The target is a phosphotriesterase from Burkholderiaceae, possibly a single domain of the protein.

Target sequence: MGSIKLHGWDKKPRTPIRSLKVGDIFLMALSESSYAVGRILSKLDIGHGVEFFDLNLSEHEVAAGQIENAEMLAGPVIVDSYWVFDRKPDCDWRIVGHESGFSPSEGVNAYFSYGGAQYWKIDLFGNQVEISKREAEELPPYTPQRDAQIKKWLTPLLKKQ

Starting nanobody, numbered sequentially rather than by an antibody scheme: QVQLVESGGGLVQPGGSLRLSCVASGFTFDDVVDNWFRQAPGKEREFVAGVNAKDGDIYYADSVKGRFTVSRDDAKNTVYLQMNSLKPEDTGVYYCKRIYKDIGLSLWGQGTQVTVSS

In silico complex, binder last:
């Protein structure tokens, strides 16, 4: 069980990908008045694995207790972390804190698929096993997502009324 | 708000037919995979049939090939399972499962009972 320390929205307006850490807490601007909250789970060769909490904030302020009490809404997914945290040409995602002692290797069970002549499933830590094409059809592709793709599914998922 | 609802199950004699429907609600994506599974009492859920909406690939379990047909109606956000030549061993609760491939989210419906008995 980790402890969450928050530094807030303004301190790190951008973060180079080499500085991203497992357990980092981020906010993602959905609009001027709507922010999603997530956590970095792993580093991969194509980006970072992340998860999103069931929180939709009206401001870019979050308390550790909100995160600690929140359920996971979505993920794991792979994010183009260079695009969203460092380059940021059309989006605003920021690291706002870090959870010390966080270890995702336990309890996280997500797979992604890739292939052509043969098909593989790969977890958030790079472990892979050969699978059939039918099995690969049931898994998300091993490709990173950017802001627009994530907003397309995340925004309606957060609007459960 | 995001959910799958199955319908079309019932009691039928061996050799009969049923058509199951699974209606998806909530947000829509083109890159989904819709599968049918079934579960007989005391057994694990087993794959029956599936369709990849993006590329159109269709898959069947060996036990149902030639008898069952999976299809989609994109305008109604619905997937169907046409079951012909039903056998007692096809008895079980039939579930639809939708995988939203962009988000790694899998959703299950609540299931619909299919009973094939003489």
């Amino acid at each position: 069980m980790g402890s969450i320390k928050l530094h807030g929205w303004d301190k790190k307006p951008r973060t180079p990908i080499r500085s991203l850490k497992v357990g980092d807490i981020f906010l993602m601007a959905l609009s001027e008045s709507s922010y999603a909250v997530g956590r970095i789970l792993s580093k991969l060769d194509i980006g970072h694995g992340v998860e999103f909490f069931d929180l939709n904030l009206s401001e870019h302020e979050v308390a550790a207790g909100q995160i600690e009490n929140a359920e996971m809404l979505a993920g794991p997914v792979i994010v183009d972390s260079y695009w969203v945290f460092d380059r940021k040409p059309d989006c605003d995602w920021r690291i706002v804190g870090h959870e010390s002692g966080f270890s995702p290797s336990e309890g996280v069970n997500a797979y992604f698929s890739y292939g052509g002549a043969q098909y593989w499933k790969i977890d958030l830590f790079g472990n892979q096993v050969e699978i059939s094409k039918r099995e690969a059809e049931e898994l998300p592709p091993y490709t990173p997502q950017r802001d627009a793709q994530i907003k397309k599914w995340l925004t309606p998922l957060l609007k459960k009324q | 708000q995001v959910q799958l609802v199955e319908s079309g199950g019932g009691l039928v004699q061996p050799g009969g037919s049923l058509r199951l429907s699974c209606v998806a609600s909530g947000f829509t994506f083109d890159d989904v995979v819709d599968n049918w599974f079934r579960q007989a009492p005391g057994k694990e859920r087993e794959f029956v049939a599936g369709v990849n909406a993006k590329d159109g690939d269709i898959y069947y379990a060996d036990s149902v090939k030639g008898r069952f047909t999976v299809s989609r109606d994109d305008a109604k956000n619905t997937v169907y399972l046409q079951m012909n030549s039903l056998k007692p061993e096809d008895t079980g609760v039939y579930y639809c499962k939708r995988i939203y491939k962009d988000i790694g989210l899998s959703l299950w419906g609540q299931g619909t009972q299919v009973t094939v008995s003489s």

All structures, and all judgments of whether a mutation strengthens, weakens or preserves binding, are computed rather than measured.

K101G removes a CDR3 side chain that forms a salt bridge with target Glu137, hydrogen-bonds to the Leu139 backbone and rests against Pro140 and Pro141. The predicted outcome is a large loss of binding relative to the starting design, which serves as the reference until a variant improves on it. The variant cannot be placed reliably on the target, plausibly because glycine supplies neither the amine nor the hydrocarbon stem of lysine.

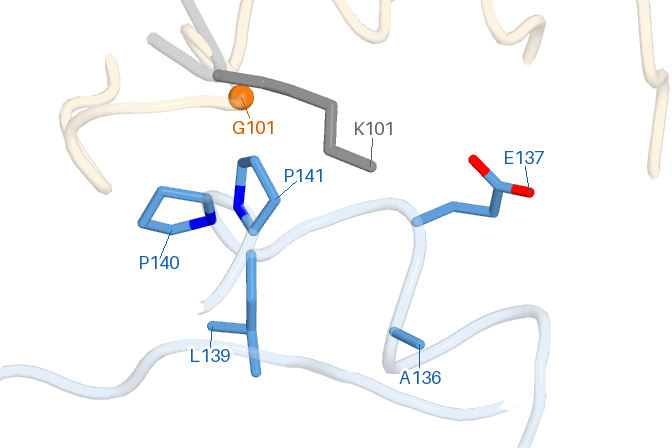
K101G overlaid on the reference pose, with the old side chain in gray, the new residue in orange and target Ala136, Glu137 and Leu139 to Pro141 in blue. In every panel, a dashed line is a polar contact in that particular model; the description keeps to bonds found in a majority of the models.

Y59A+I99F changes binder Tyr59 in CDR2, which lies against target Arg134 and Glu137, and binder Ile99 in CDR3, which contacts target Glu138. Versus the reference, this variant is predicted to be the weaker binder. No dependable binding geometry emerges. Lost aromatic surface at position 59 or crowding at 99 could each be responsible.

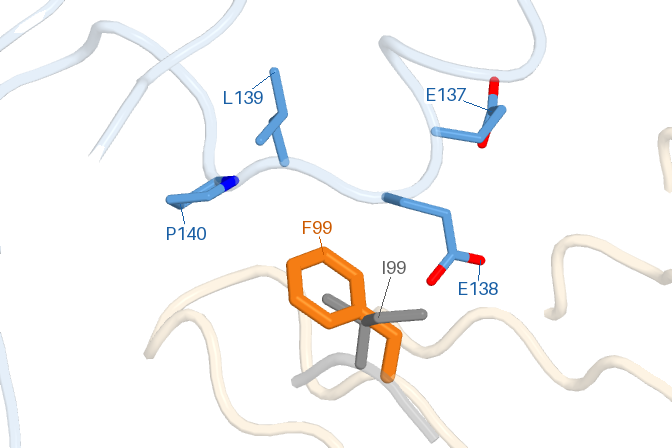
The I99F site with target Glu137 to Pro140.

N35R+D55T+D102G alters all three binding loops. Binder Asn35 hydrogen-bonds to target Glu138, binder Asp55 sits near the similarly charged target Glu137, and the backbone of binder Asp102 hydrogen-bonds to target Gln145. The variant is expected to bind less tightly than the reference. Its placement is uncertain, and any relief of repulsion at position 55 is apparently outweighed by costs that cannot be assigned to one mutation.

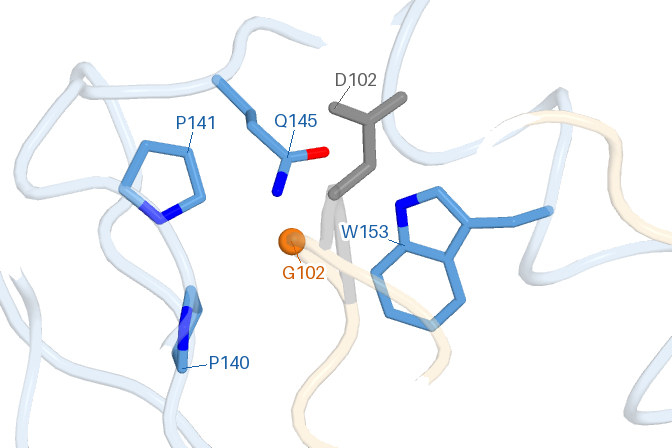
The D102G site with target Pro140, Pro141, Gln145 and Trp153.

I99Y puts a phenol ring in place of the binder isoleucine that contacts target Glu138. Modelled binding deteriorates. The new contacts cannot be established, but this single mutation suggests that the site accommodates a large aromatic group poorly.

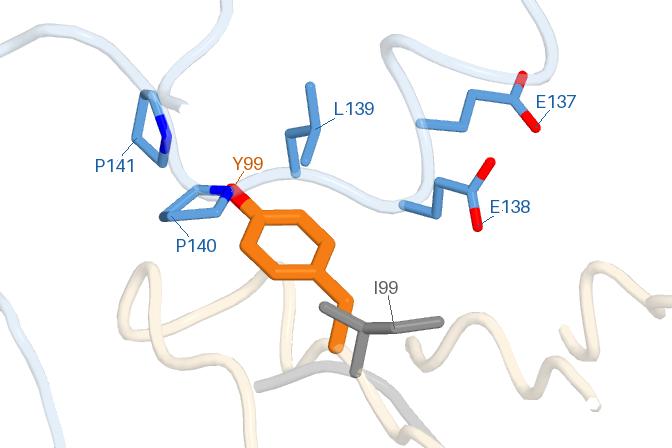
I99Y beside target Glu137 to Pro141.

K101M replaces the binder lysine that engages target Glu137 and Leu139 to Pro141 with an uncharged chain of similar length. The computed outcome is a loss of binding, with no well-defined complex. The penalty is smaller than with glycine, suggesting that the hydrocarbon portion contributes but cannot replace the polar bonds of the amine.

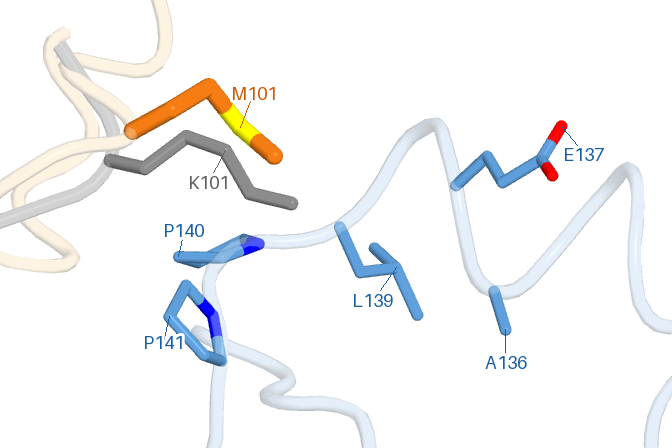
K101M with target Ala136, Glu137 and Leu139 to Pro141.

D55H+I99Y+D102N replaces the binder aspartates near target Glu137 and Gln145, together with the isoleucine against target Glu138. The prediction makes this variant a weaker binder than the reference and leaves its orientation unresolved. Because I99Y is unfavorable alone, the result says little about the other two mutations, except that they do not rescue it.

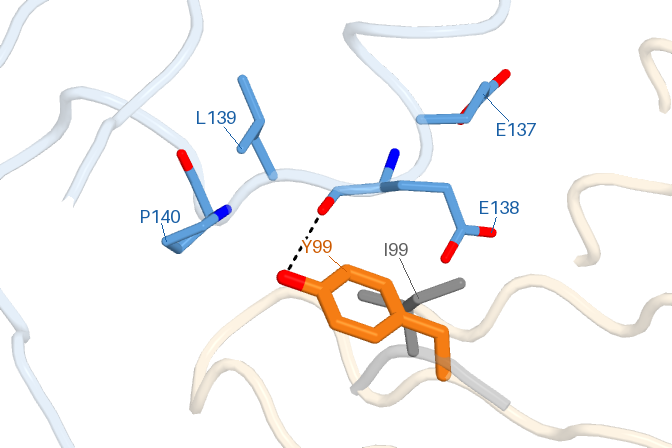
The I99Y site of the triple variant, with target Glu137 to Pro140.

Y59Q+D102V exchanges the binder ring lying on target Arg134 and Glu137 and the binder aspartate whose backbone bonds to target Gln145. The variant is expected to bind about as well as the reference and is not carried forward. Binder Gln59 retains only the contact with Arg134, while binder Val102 trades the hydrogen bond for packing against target Gln145, Gln149 and Trp153. The gains and losses may cancel.

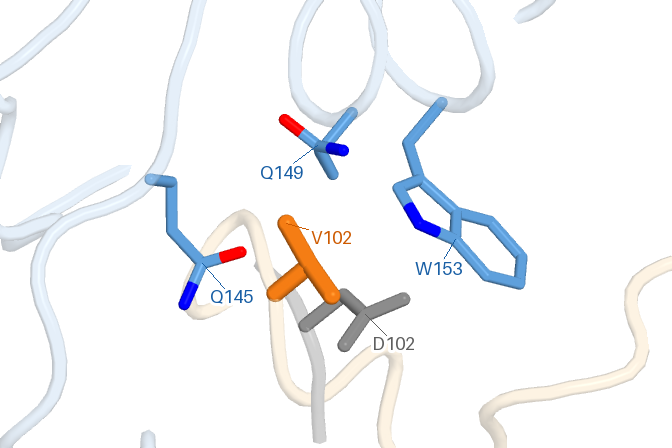
D102V among target Gln145, Gln149 and Trp153.

I99K introduces a positive charge where the binder isoleucine meets target Glu138. Predicted binding deteriorates sharply, and no trustworthy arrangement is found. A neighboring glutamate is evidently not enough to make lysine suitable. The position may need a compact nonpolar group, and binder Lys97 and Lys101 already supply positive charge nearby.

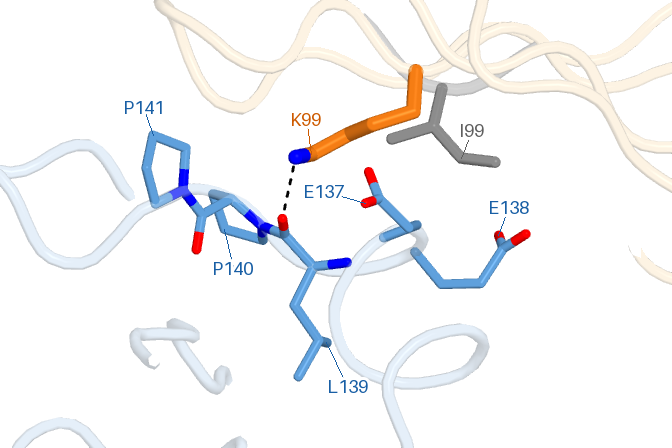
I99K beside target Glu137 to Pro141.

K97L substitutes leucine for the CDR3 lysine that forms a salt bridge with target Glu138. The modelled outcome is a large loss of binding. The binder has no settled position on the target, consistent with this charge pair being an anchor that a nonpolar side chain cannot reproduce.

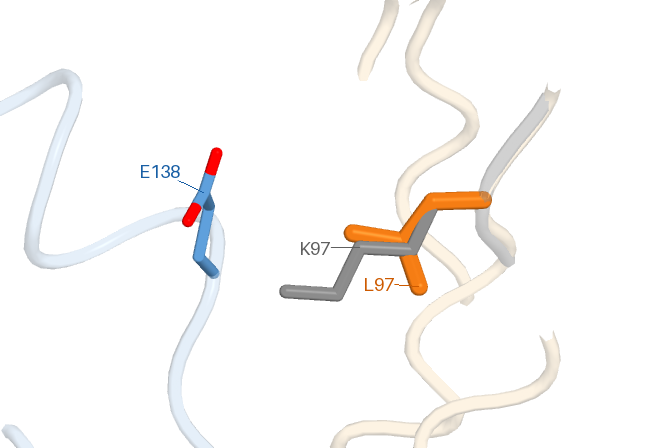
K97L overlaid on the reference pose, with target Glu138.

F29D+D55Y+I99R changes the CDR1 phenylalanine resting on target Trp153, as well as the binder residues near target Glu137 and against Glu138. Versus the reference, the variant is predicted to bind more weakly. Its contacts are undetermined. Arginine at 99 may share the difficulty of lysine, and aspartate is a poor substitute for aromatic packing, but neither effect is isolated.

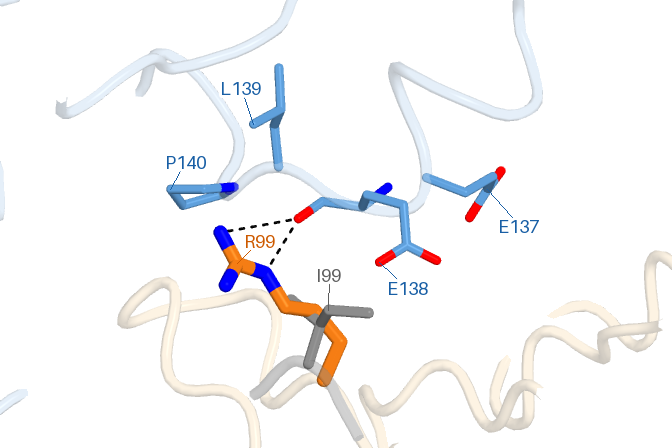
The I99R site with target Glu137 to Pro140.

Y59F removes only the hydroxyl from the binder ring that lies along target Arg134 and Glu137. The variant is expected to match the reference, which stays unchanged. Binder Phe59 keeps both contacts and also reaches target Lys133, so the hydroxyl appears dispensable. The ring presumably rests on the hydrocarbon portions of these charged side chains.

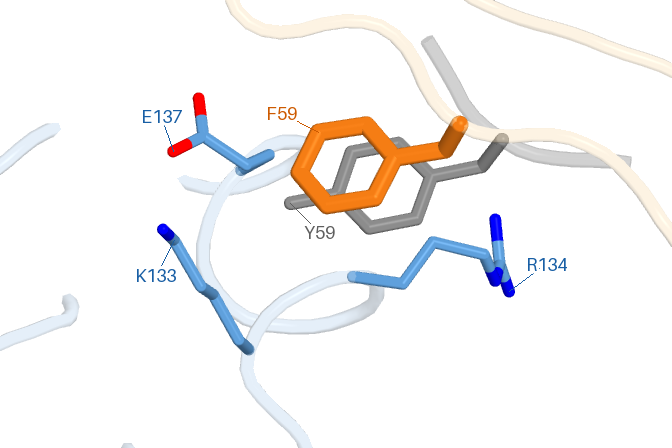
Y59F with target Lys133, Arg134 and Glu137.

Y59F+I99V+S106E combines that mutation with a shorter side chain against target Glu138 and an acid at CDR3 Ser106, which has no persistent target contact. Computed binding improves, and this variant becomes the reference. Binder Phe59 remains on target Arg134 and Glu137, binder Val99 contacts target Glu138, Leu139 and Pro140, and binder Glu106 grazes those three residues and target Gly75.

The nanobody also shifts, bringing its Phe27 against target Trp153 and its framework Phe37 against target Glu138. Binder Asn35 now packs against Glu138 instead of hydrogen-bonding to it, and binder Asp102 loses its backbone bond to target Gln145. The smaller valine may allow closer seating, although its contribution cannot be separated from that of S106E.

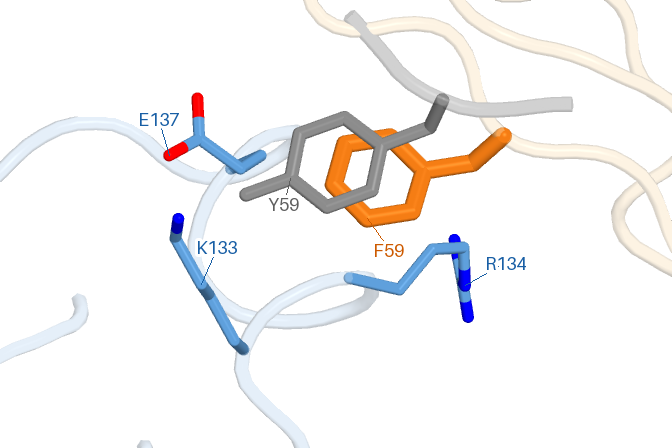
The Y59F site of the triple variant, with target Lys133, Arg134 and Glu137.

G104A adds a methyl group to a CDR3 glycine that only brushes target Val77, Phe112, Pro140, Pro141 and Gln145. The predicted outcome is an improvement in binding, and the mutation joins the reference. Binder Ala104 sits against target Pro141. The methyl probably fills a small space beside the nonpolar proline ring and may also reduce the flexibility of the loop.

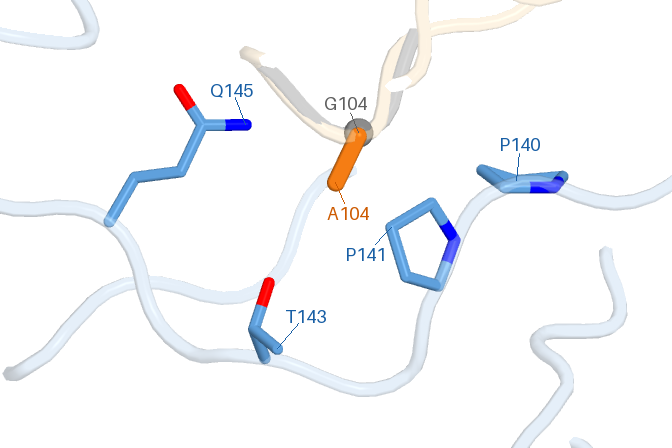
G104A with target Pro140, Pro141, Thr143 and Gln145.

V33D+N35Y+V99I changes two CDR1 residues, Val33 in marginal contact with target Glu137 and Asn35 against target Glu138, and restores the binder isoleucine over target Glu138 to Pro140. Versus the reference, this is predicted to be a much weaker binder. Binder Asp33 makes no lasting contact, binder Tyr35 touches target Glu138 and hydrogen-bonds to the Glu137 backbone, and binder Ile99 keeps the partners of valine.

As the pose moves, binder Tyr100 and Leu105 gain contacts with target Trp153 and Gly75, respectively. However, binder Phe27 leaves target Trp153 and Leu157, and binder Phe59 leaves target Arg134. Added bulk at the center, or a new acid near the target glutamates, may displace these outlying aromatic contacts.

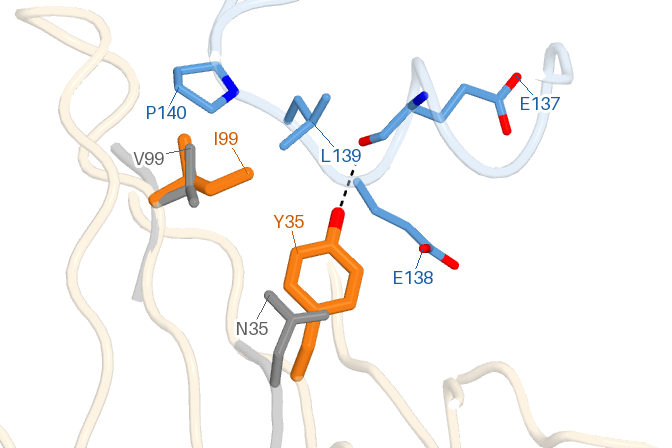
V99I and N35Y with target Glu137 to Pro140.

F29S+N35R+L105Y replaces binder residues that, in the current reference, contact target Lys152, Glu138 and Trp153, respectively. The variant is expected to bind far less tightly. Binder Ser29 has no stable partner, binder Arg35 adds a salt bridge to target Glu138, and CDR3 Tyr105 lies against target Gly75 and Val77, hydrogen-bonding to the Gly75 backbone.

Elsewhere, binder Phe37 separates from target Glu138, binder Phe59 separates from target Arg134, and binder Ile103 loses a backbone hydrogen bond to target Gln145. The new polar bonds seem not to repay the disruption of existing contacts, though no single mutation can be blamed.

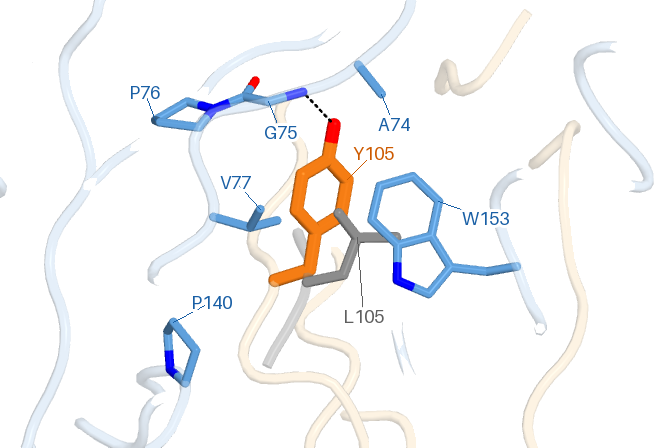
L105Y with target Ala74 to Val77, Pro140 and Trp153.

D55T+D102E changes two binder aspartates, in CDR2 and CDR3, neither of which now contacts the target consistently. Modelled binding improves, and both mutations enter the reference. Binder Glu102 forms a salt bridge with target Lys152, binder Thr55 remains without a steady partner, and binder Lys101 gives up a hydrogen bond to the backbone of target Ala136. The longer reach of glutamate is a likely explanation, but removing the charge at position 55 may also help.

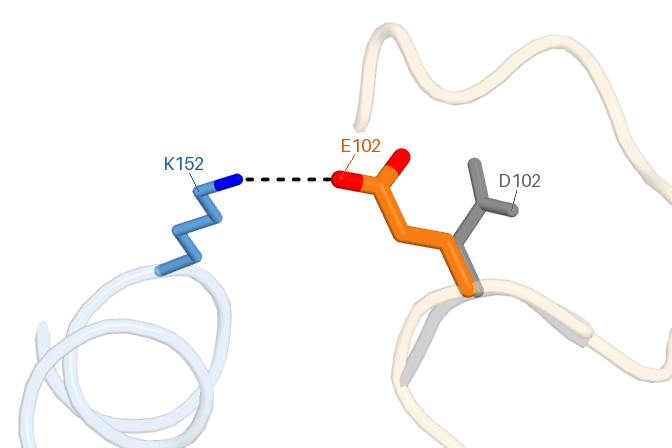
D102E with target Lys152.

K97Y replaces the binder lysine that now holds target Glu138 through both a salt bridge and a hydrogen bond to its backbone. The computed outcome is a large loss of binding, with no reliable bound geometry. As with leucine, the likely cause is the missing positive charge, here perhaps compounded by the bulk of the ring.

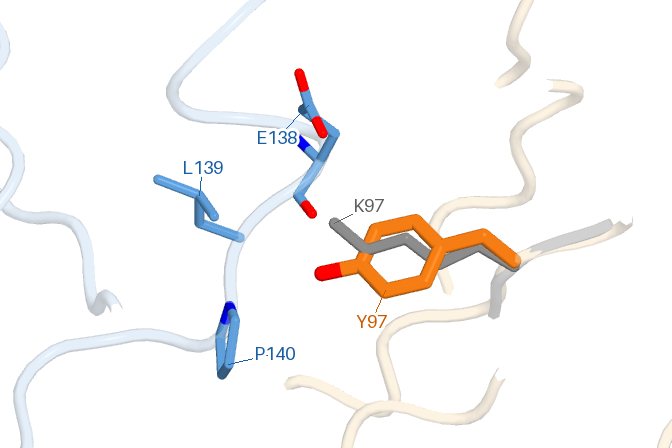
K97Y overlaid on the reference pose, with target Glu138, Leu139 and Pro140.

N52S+I58T+A104S changes CDR2 Asn52, which hydrogen-bonds to target Glu137, CDR2 Ile58, which has no regular target contact, and CDR3 Ala104, which rests on target Pro141. Versus the reference, the variant is predicted to be a far weaker binder. Neither binder Ser52 nor Thr58 engages the target steadily, while binder Ser104 instead contacts target Gly75 and hydrogen-bonds to the Pro76 backbone. Binder Asn35 loses its contact with target Glu138, and binder Glu102 its salt bridge with target Lys152. Serine may be too short at 52 and may redirect the loop at 104, but these effects are not separated.

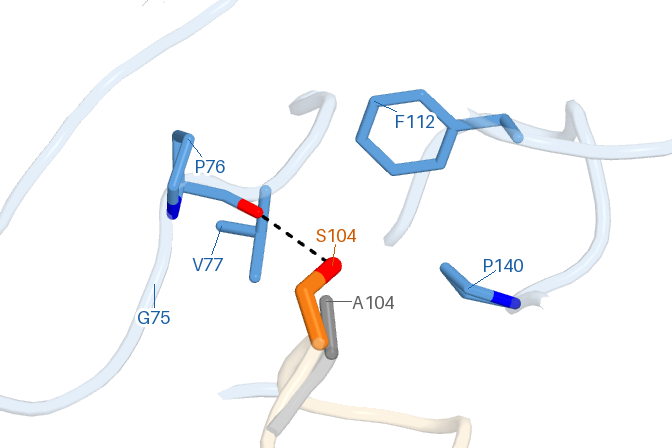
A104S with the reference binder overlaid on the variant pose, showing target Gly75 to Val77, Phe112 and Pro140.

The best design carries Y59F+I99V+S106E, G104A and D55T+D102E. It is predicted to bind far better than the starting nanobody, and its interface is modelled with confidence.

Final sequence: QVQLVESGGGLVQPGGSLRLSCVASGFTFDDVVDNWFRQAPGKEREFVAGVNAKTGDIFYADSVKGRFTVSRDDAKNTVYLQMNSLKPEDTGVYYCKRVYKEIALELWGQGTQVTVSS

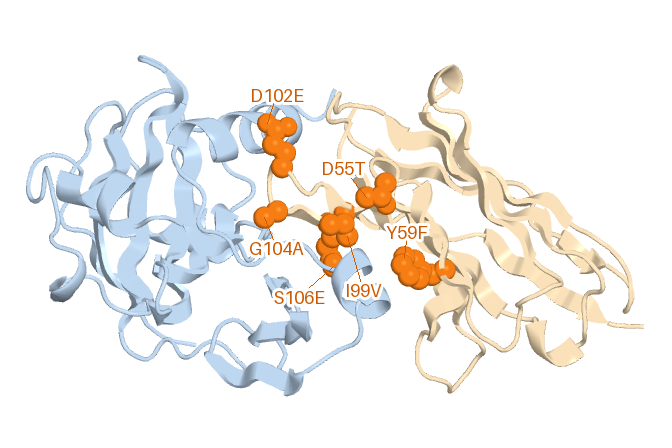
The whole final complex, with the target in pale blue, the binder in pale orange and side chains that differ from the start as orange spheres.

The predictions favor a binder organized around the target segment from Glu137 to Pro141. The clearest requirements are two CDR3 lysines. Lys97 pairs with target Glu138, while Lys101, in the final complex, hydrogen-bonds to the backbones of target Glu137 and Leu139. Small nonpolar binder residues suit the adjoining surface, with valine at 99 over target Glu138 to Pro140 and alanine at 104 against target Pro141. Binder Asn52 hydrogen-bonds to target Glu137, and binder Asn35 and Phe37 contact target Glu138.

Around this center, the favored design sets binder Phe47 and Phe59 against target Arg134, with tyrosine serving equally at 59 in the starting background, and pairs binder Asp57 with target Lys133. Hydrophobic binder residues Phe27, Ile103 and Leu105 gather on target Trp153, and a glutamate at binder position 102 reaches target Lys152.

The predictions disfavor replacing either anchoring lysine or placing an aromatic or positively charged residue at binder position 99. Large residues at 35, polar replacements for Phe29 and serines at 52 and 104 of the binder also warrant caution, although that evidence comes only from combined mutations. An added hydrogen bond or salt bridge appears to be a poor trade when established contacts are lost around it.